Mutating a minibinder against an Arthrobacter helicase-associated domain-containing protein

Target sequence: MYAAGLTVGEIAEHCHTHDNTVRQHLAVRERHVPGVRAEHDVAIQERAPGWPTTSWRRRLAEAQAFTDTHGRLPGSRGDVSERSLYKWLSAQRKEFRDGALTPAKIVRLDTIGEWRTPAHQGVLDARWNTRLAQLIDYVAQNENMPRWRHHTTGREHTLGVWLHIQHQARLKKTLLPHREADLDAAVPGWRSRE

Starting binder sequence: SLRAIIRLLARMLESMIRVLRELESGKDPREVKEDLEYISEGVEALERYFSRNEAPFRVYGESSEEPNRIRRLIRRARFLIRKLRRRLS

Here is the predicted structure of the unmutated complex.
């Protein structure tokens, strides 16, 4: 599952054909079968430029251990150890955006989770997710989409404006794909509102 | 779909766990209180939605674990909200 947790309007979206079918490696999370270990072993055997160093692999193992323990990637707020892992992941994200991160590193990073999204994005995702939850409840209760132009309540106005912003983001192609999928799945018909 | 509700609840639980860890690391409780209130509103909205729609899910979903999973997620979310409110009071 690809999740680009970038917020609308702040971070330039990289065009990344990263779906599960790209010739780059499919991320196989939480696998404990030999396939995952075999991928690590193969990476060690290939010593070409850009091959992960022992130090890089150690940092990845630490990030994996953190993720296994906490069910999330390291964030910018935490103890010294967590912040150090966050900074390391931030550097990987920058190299990825710049096209400088090698396929061997991408394959390995994909095993720890949805690392391509900055950790501070979690705050922005929580707010977005809450609005979606409120929209789900509103539509179920009122059997209509909230209106931003002809609203009758403050709640309808708030949700109507929020929904309008999602429509604008979709038209501008800045709505994150997973957010569009969430709206499609949870609020069928949201695209054809008026 | 019920899977979309499950995903959304799971994300809200993750956000609450993040808030708890920030508090454990010494962050000022006032800085996270607004985020907790946002998350609580989202959980409450999903609770209302699920309660209104539970009967249809029971009939068709008798062979499905999704409604039970939603009930468990809501229970966990409410527990964490109570715990965090105590920490923030």
């Amino acid at each position: 599952m690809y999740a680009a947790g970038l917020t609308v309007g702040e971070i330039a979206e990289h065009c990344h054909t990263h779906d599960n079918t790209v010739r780059q490696h499919l991320a196989v999370r939480e696998r404990h079968v030999p396939g995952v270990r075999a991928e690590h072993d193969v990476a060690i055997q290939e010593r070409a430029p850009g091959w992960p160093t022992t130090s890089w692999r150690r940092r990845l193992a630490e990030a994996q251990a953190f993720t296994d323990t906490h069910g999330r990637l390291p964030g910018s707020r935490g103890d010294v150890s967590e912040r150090s892992l966050y900074k390391w992941l931030s550097a990987q994200r920058k190299e990825f955006r710049d096209g400088a991160l090698t396929p061997a590193k991408i394959v390995r990073l994909d095993t720890i989770g949805e690392w391509r999204t900055p950790a501070h994005q979690g705050v922005l995702d929580a707010r977005w997710n809450t609005r979606l939850a409120q929209l789900i409840d509103y539509v179920a209760q009122n059997e209509n989409m909230p209106r931003w132009r002809h609203h009758t309540t403050g709640r309808e106005h708030t949700l109507g404006v929020w929904l309008h912003i999602q429509h604008q983001a979709r038209l501008k192609k800045t709505l994150l794909p997973h957010r569009e999928a969430d709206l499609d799945a949870a609020v069928p018909g949201w695209r054809s509102r008026e | 779909s019920l899977r979309a509700i499950i995903r959304l609840l799971a994300r809200m639980l993750e956000s609450m766990i993040r808030v708890l860890r920030e508090l454990e690391s010494g962050k000022d409780p006032r800085e996270v209180k607004e985020d907790l209130e946002y998350i609580s509103e989202g959980v409450e909205a999903l609770e209302r939605y699920f309660s209104r729609n539970e009967a249809p899910f029971r009939v068709y979903g008798e062979s499905s674990e999704e409604p039970n999973r939603i009930r468990r997620l809501i229970r966990r979310a409410r527990f964490l909200i109570r715990k965090l409110r105590r920490r923030l009071s």

The target is a helicase-associated domain-containing protein from Arthrobacter. The first two helices of the 89-residue binder rest on a mostly helical site, where target Ala126, Leu132, Ala133 and Ile136 offer nonpolar surface among polar Asn129 and acidic Asp137 and Asp182. All structures and outcomes here are computed, not measured.

What follows from combining Lys27Glu, Ile39Leu and Gly42Ser? Binder Lys27, in a loop, has no lasting target contact; on helix 2, Ile39 rests against target Ala126, and Gly42 grazes target Thr130 and Ala133. The combination is predicted to be strongly deleterious and is dropped. No reliable binding arrangement emerges. Serine may crowd the close approach that glycine allows, but its effect is not isolated.

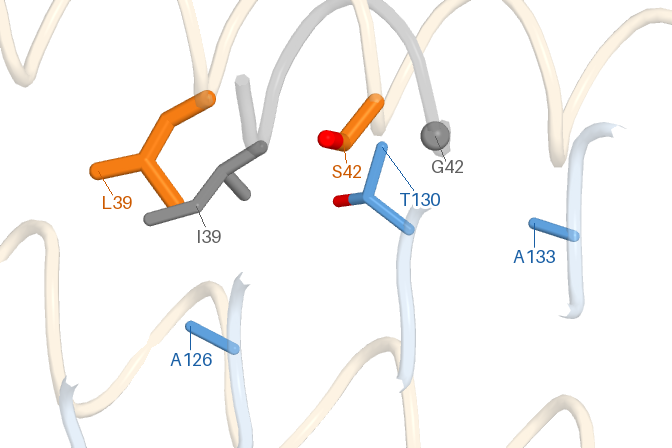
Gly42Ser and Ile39Leu near target Ala126, Thr130 and Ala133, with old side chains gray, new ones orange and target residues blue. In every panel, a dashed line is a polar contact in that particular model; the text counts only contacts that most of the models share.

How does the starting design respond to Lys27Ser with Ala45Lys? Binder Ala45, on helix 2, nestles against target Ala133 and Gln134. Predicted affinity decreases sharply, and neither mutation is kept. The binder cannot be placed with confidence, perhaps because lysine is too long for this spot and brings positive charge near target Arg155.

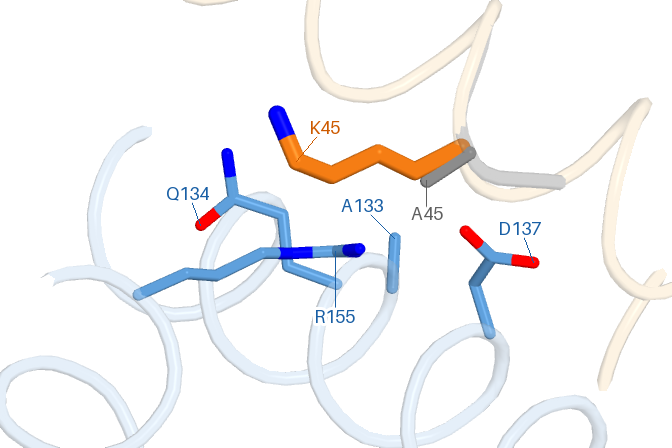
Ala45Lys beside target Ala133, Gln134, Asp137 and Arg155.

What do Ser1Met and Arg11Phe do? The binder's terminal Ser1 brushes target Ala185, while Arg11, on helix 1, forms a salt bridge with target Asp182. The pair is computed to be favorable, giving a new best design so far. The binder shifts: Met1 meets target Ala186, Phe11 lies against target Gly71, Asp125, Ala126 and Asn129, and binder Glu14 pairs with target Arg72. These gains plausibly outweigh the lost bridge.

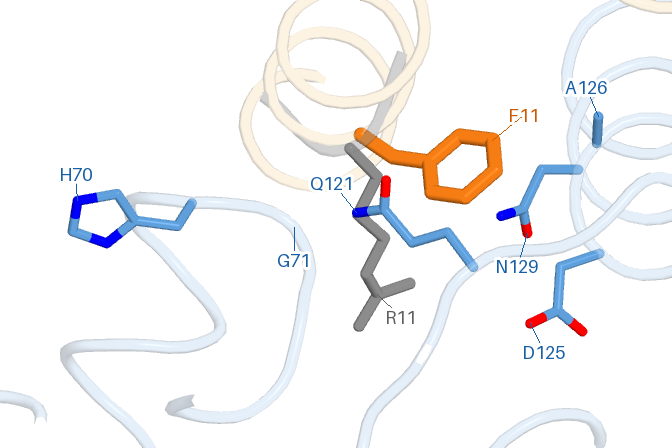
Arg11Phe among target Gly71, Asp125, Ala126 and Asn129.

What if Ala4Leu, Glu14Gln and Tyr49Val are added? On helix 1, Ala4 touches target Ala186 and Glu14 bridges to target Arg72; on helix 2, Tyr49 covers target Ile136, Asp137 and Ala140. The set is predicted to be neutral and is not retained. Leu4 still touches target Ala186, Gln14 loses the bridge, and Val49 falls short of target Ala140. A new salt bridge from binder Glu34 to target Arg127 may compensate.

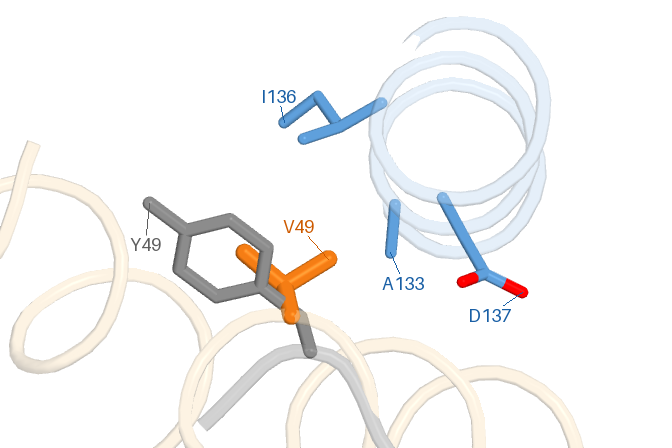
Tyr49Val with target Ala133, Ile136 and Asp137.

How do Tyr38Gln and Arg52Gln, both on helix 2, fare? Tyr38 contacts target Arg127 and makes a backbone hydrogen bond to target Thr130; Arg52 bridges to target Asp137 and leans on target Gln141. This is a poorer predicted binder and is set aside. Gln38 preserves the tyrosine's contacts, whereas Gln52 hardly reaches its partners, so the lost charge pair is the likelier cause.

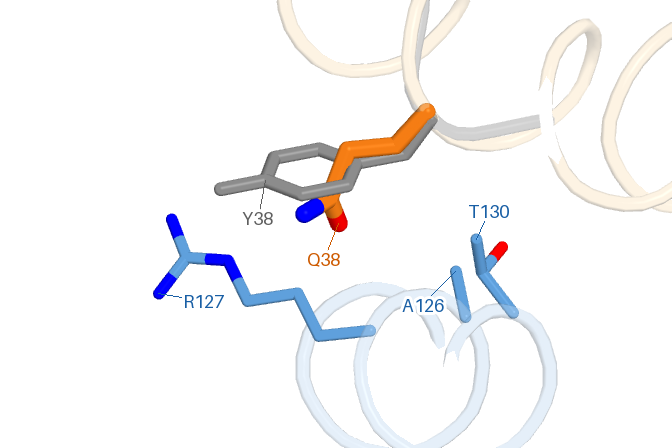
Tyr38Gln near target Ala126, Arg127 and Thr130.

What happens with Arg7Leu and Leu46Glu? Binder Arg7, on helix 1, pairs with target Asp68 and Asp182, and Leu46, on helix 2, sits against target Ala133. The mutations are predicted to destabilize the complex greatly and are discarded. No dependable placement is found. Burying glutamate against nonpolar surface is probably costly, and losing the arginine's bridges may contribute.

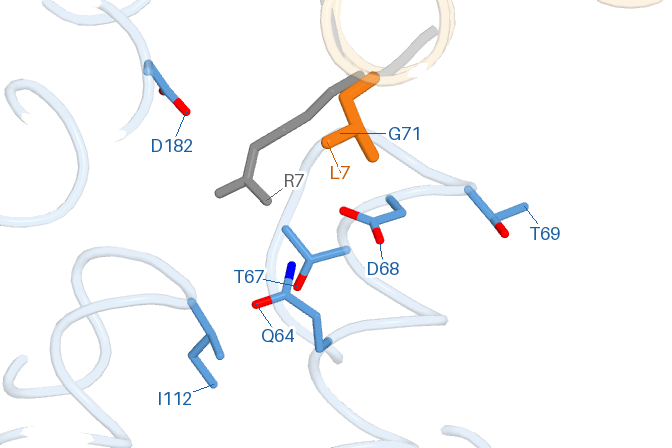
Arg7Leu with target residues including Asp68 and Asp182.

What is the effect of Glu14Asp, Arg18Tyr and Arg52Phe? Binder Glu14 and Arg52 bridge to target Arg72 and Asp137, respectively, while Arg18, on helix 1, skims target Gly122. The trio is computed to be highly unfavorable and is left behind. Tyr18 finds target His120, but both bridges disappear, which may account for the decline.

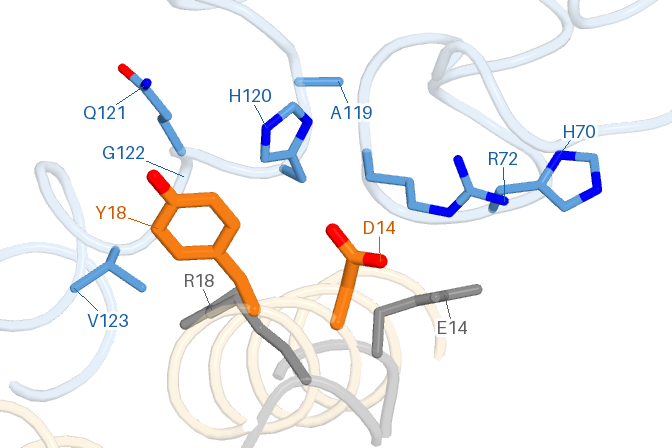
Glu14Asp and Arg18Tyr near target Arg72, Ala119, His120 and Gly122.

Where do Glu31Arg and Tyr38Met lead? Binder Glu31, on helix 2, has no regular partner, and Tyr38 contacts target Arg127 and Thr130. Predicted affinity increases, and both mutations join the best design so far. Arg31 remains unengaged, while Met38 keeps the old contacts and adds target Ala126. The binder shifts, losing its bridge to target Arg72 as its Arg18 hydrogen-bonds to the backbone of target Gly122. Flexible methionine may fit more closely, though neither mutation is tested alone.

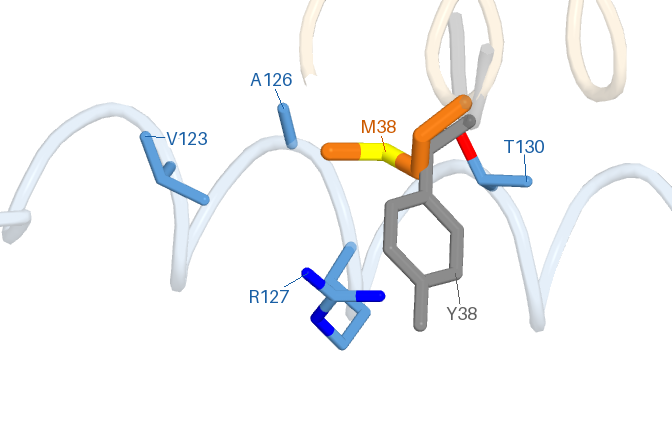
Tyr38Met beside target Val123, Ala126, Arg127 and Thr130.

How does this design take Ser15Asp and Glu65Ala? Ser15, on helix 1, lightly touches target Ala126; Glu65, on helix 3, makes no sustained contact. The result is a much poorer predicted binder and is not kept. Asp15 presses against target Ala126, while binder Phe11 loses target Asp125 and Ala126. A carboxylate lacking a polar partner may be disturbing the neighboring ring's packing.

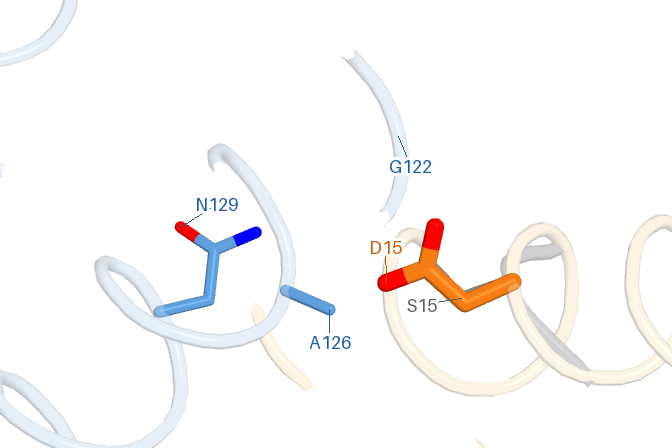
Ser15Asp near target Gly122, Ala126 and Asn129.

What about Phe11Arg, Leu46Val and Ala55Gly? Phe11 covers target Asp125, Ala126 and Asn129, Leu46 meets target Ala133, and the binder's loop residue Ala55 has no steady partner. Predicted affinity is about unchanged, so the best design so far stands. Arg11 touches target Asn129 and regains the bridge to target Asp182, apparently a fair trade for the ring. Val46 maintains the nonpolar contact.

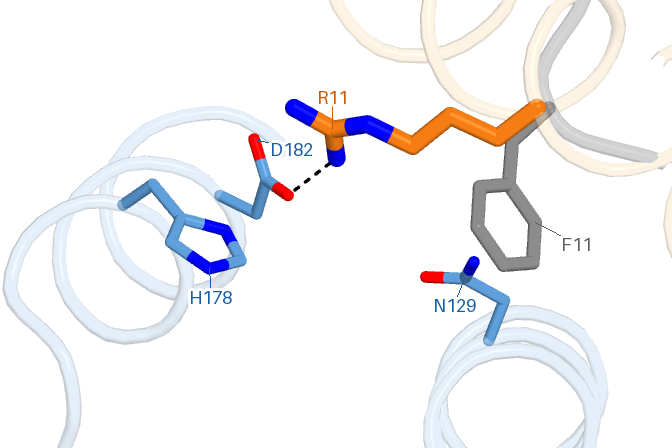
Phe11Arg with target Asn129, His178 and Asp182.

What comes of Ile5Val and Arg7Met on helix 1? Ile5 contacts target Ile136, and Arg7 bridges to target Asp182. The pair is predicted to be neutral and is not adopted. Neither new side chain holds a target contact, although binder Met12 gains target Thr130. The old contacts seem dispensable in this setting.

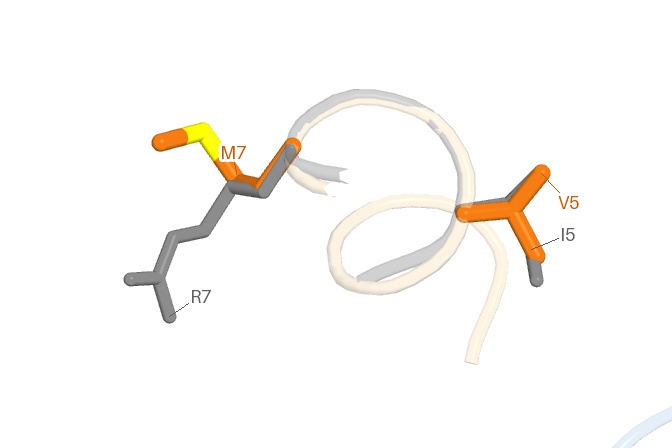
Arg7Met and Ile5Val on the binder.

How do Phe11Leu, Glu34Ser and Arg48Val compare? Phe11 lies on target Asp125, Ala126 and Asn129. On helix 2, Glu34 lacks a stable partner, and Arg48 bridges to target Asp137 while sitting near the like charge of target Arg155. Predicted affinity decreases steeply, and the design is rejected. Leu11 only grazes target Asn129, and Val48 scarcely reaches target Asp137. Reduced packing and the missing bridge could both matter.

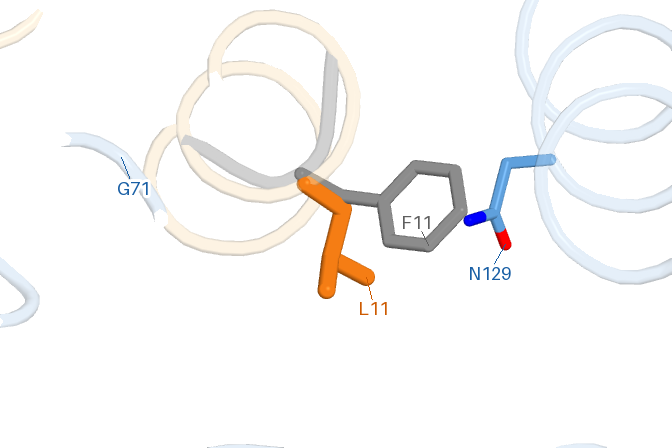
Phe11Leu near target Gly71 and Asn129.

What results from Ala45Leu with Arg48Ile? Ala45 fits against target Ala133 and Gln134, a helical turn from Arg48 and its bridge to target Asp137. These mutations are computed to be very unfavorable and go no further. No convincing complex forms in the model. As with lysine, bulk at position 45 may obstruct the fit, and isoleucine cannot replace the arginine's charge.

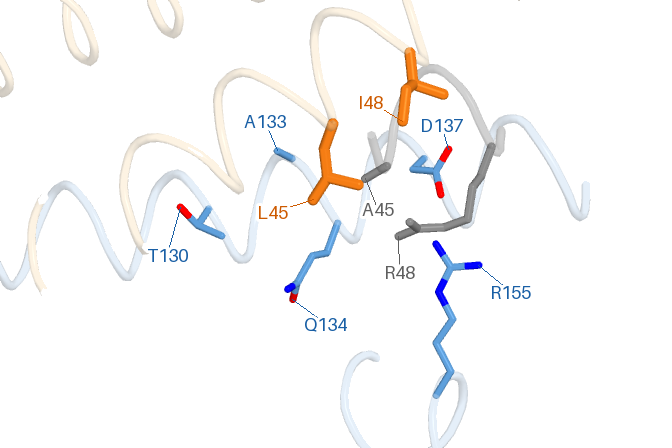
Ala45Leu and Arg48Ile with target Ala133, Gln134, Asp137 and Arg155.

What do Arg31Gln, Leu46Ser and Arg48Leu bring? Arg31 has no lasting contact, Leu46 rests on target Ala133, and Arg48 pairs with target Asp137. The set is predicted to be severely deleterious and is dropped. The binder's placement becomes uncertain. A likely reason is mismatched chemistry: polar serine faces nonpolar surface, and leucine faces an acid.

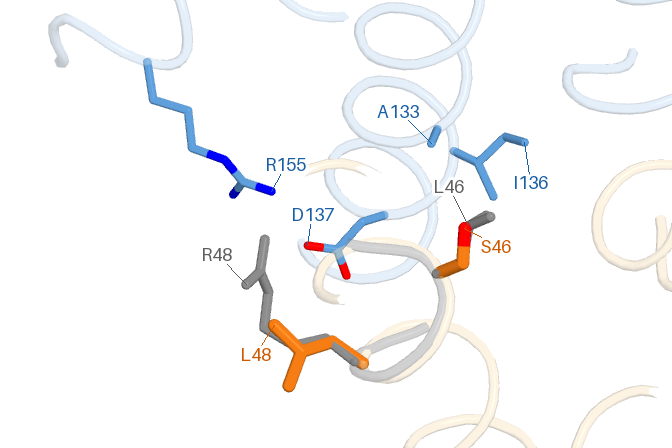
Arg48Leu and Leu46Ser near target Ala133, Ile136, Asp137 and Arg155.

What happens when Phe11Arg, Ser15Asp and Tyr49Phe come together? Phe11 contacts target Asp125, Ala126 and Asn129, Ser15 brushes target Ala126, and Tyr49 covers target Ile136 and Ala140. The combination is predicted to stabilize the complex and is kept. Arg11 bridges to target Asp182, and both Arg11 and Asp15 hydrogen-bond to target Asn129. Phe49 adds target Asp137 to the tyrosine's contacts, and binder Leu46 reaches target Ile136. Arginine may offset the nearby aspartate's charge, which would explain why Asp15 fares differently beside Phe11, although Tyr49Phe could share the credit.

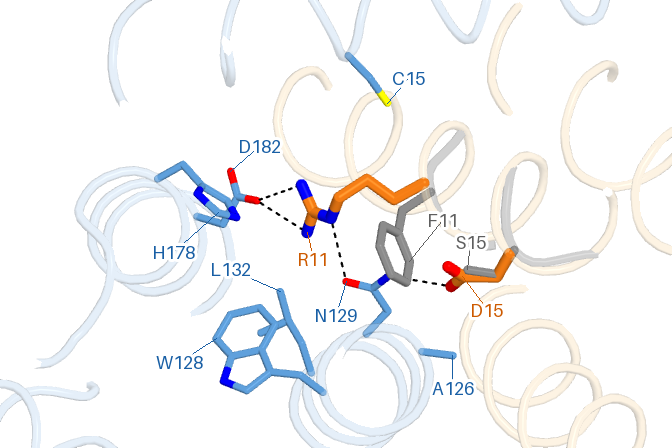
Phe11Arg and Ser15Asp with target Ala126, Asn129 and Asp182.

This last design is the best overall and a far better predicted binder than the start. It carries Ser1Met, Ser15Asp, Glu31Arg, Tyr38Met and Tyr49Phe, with Arg11 restored.

Final sequence: MLRAIIRLLARMLEDMIRVLRELESGKDPRRVKEDLEMISEGVEALERFFSRNEAPFRVYGESSEEPNRIRRLIRRARFLIRKLRRRLS

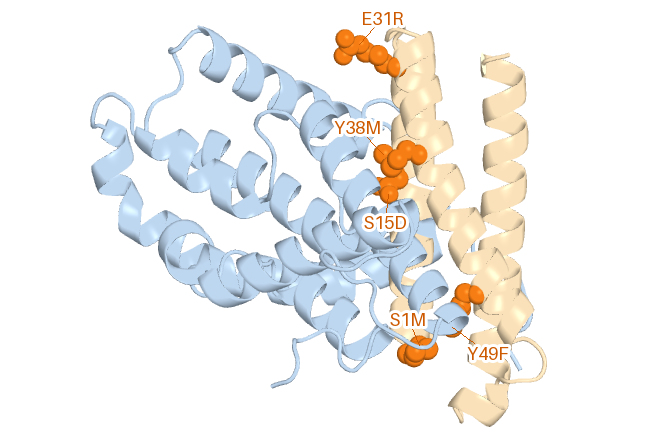
The final complex, with the target pale blue, the binder pale orange and side chains that differ from the start as orange spheres.

The predictions favor a nonpolar center: binder Leu8 and Leu46 on target Ala133, Met38 and Ile39 on target Ala126, a small Ala45, and a hydrophobic residue such as Phe49 over target Ile136. Around it, they favor binder Arg48 and Arg52 facing target Asp137, and Arg11 bridging to target Asp182 while sharing target Asn129 with Asp15. Because mutations come in groups, individual preferences remain inferences. On that basis, the predictions argue against bulk at binder position 45, polar residues at 46, uncharged replacements at 48 or 52, and aspartate at 15 without a supporting partner.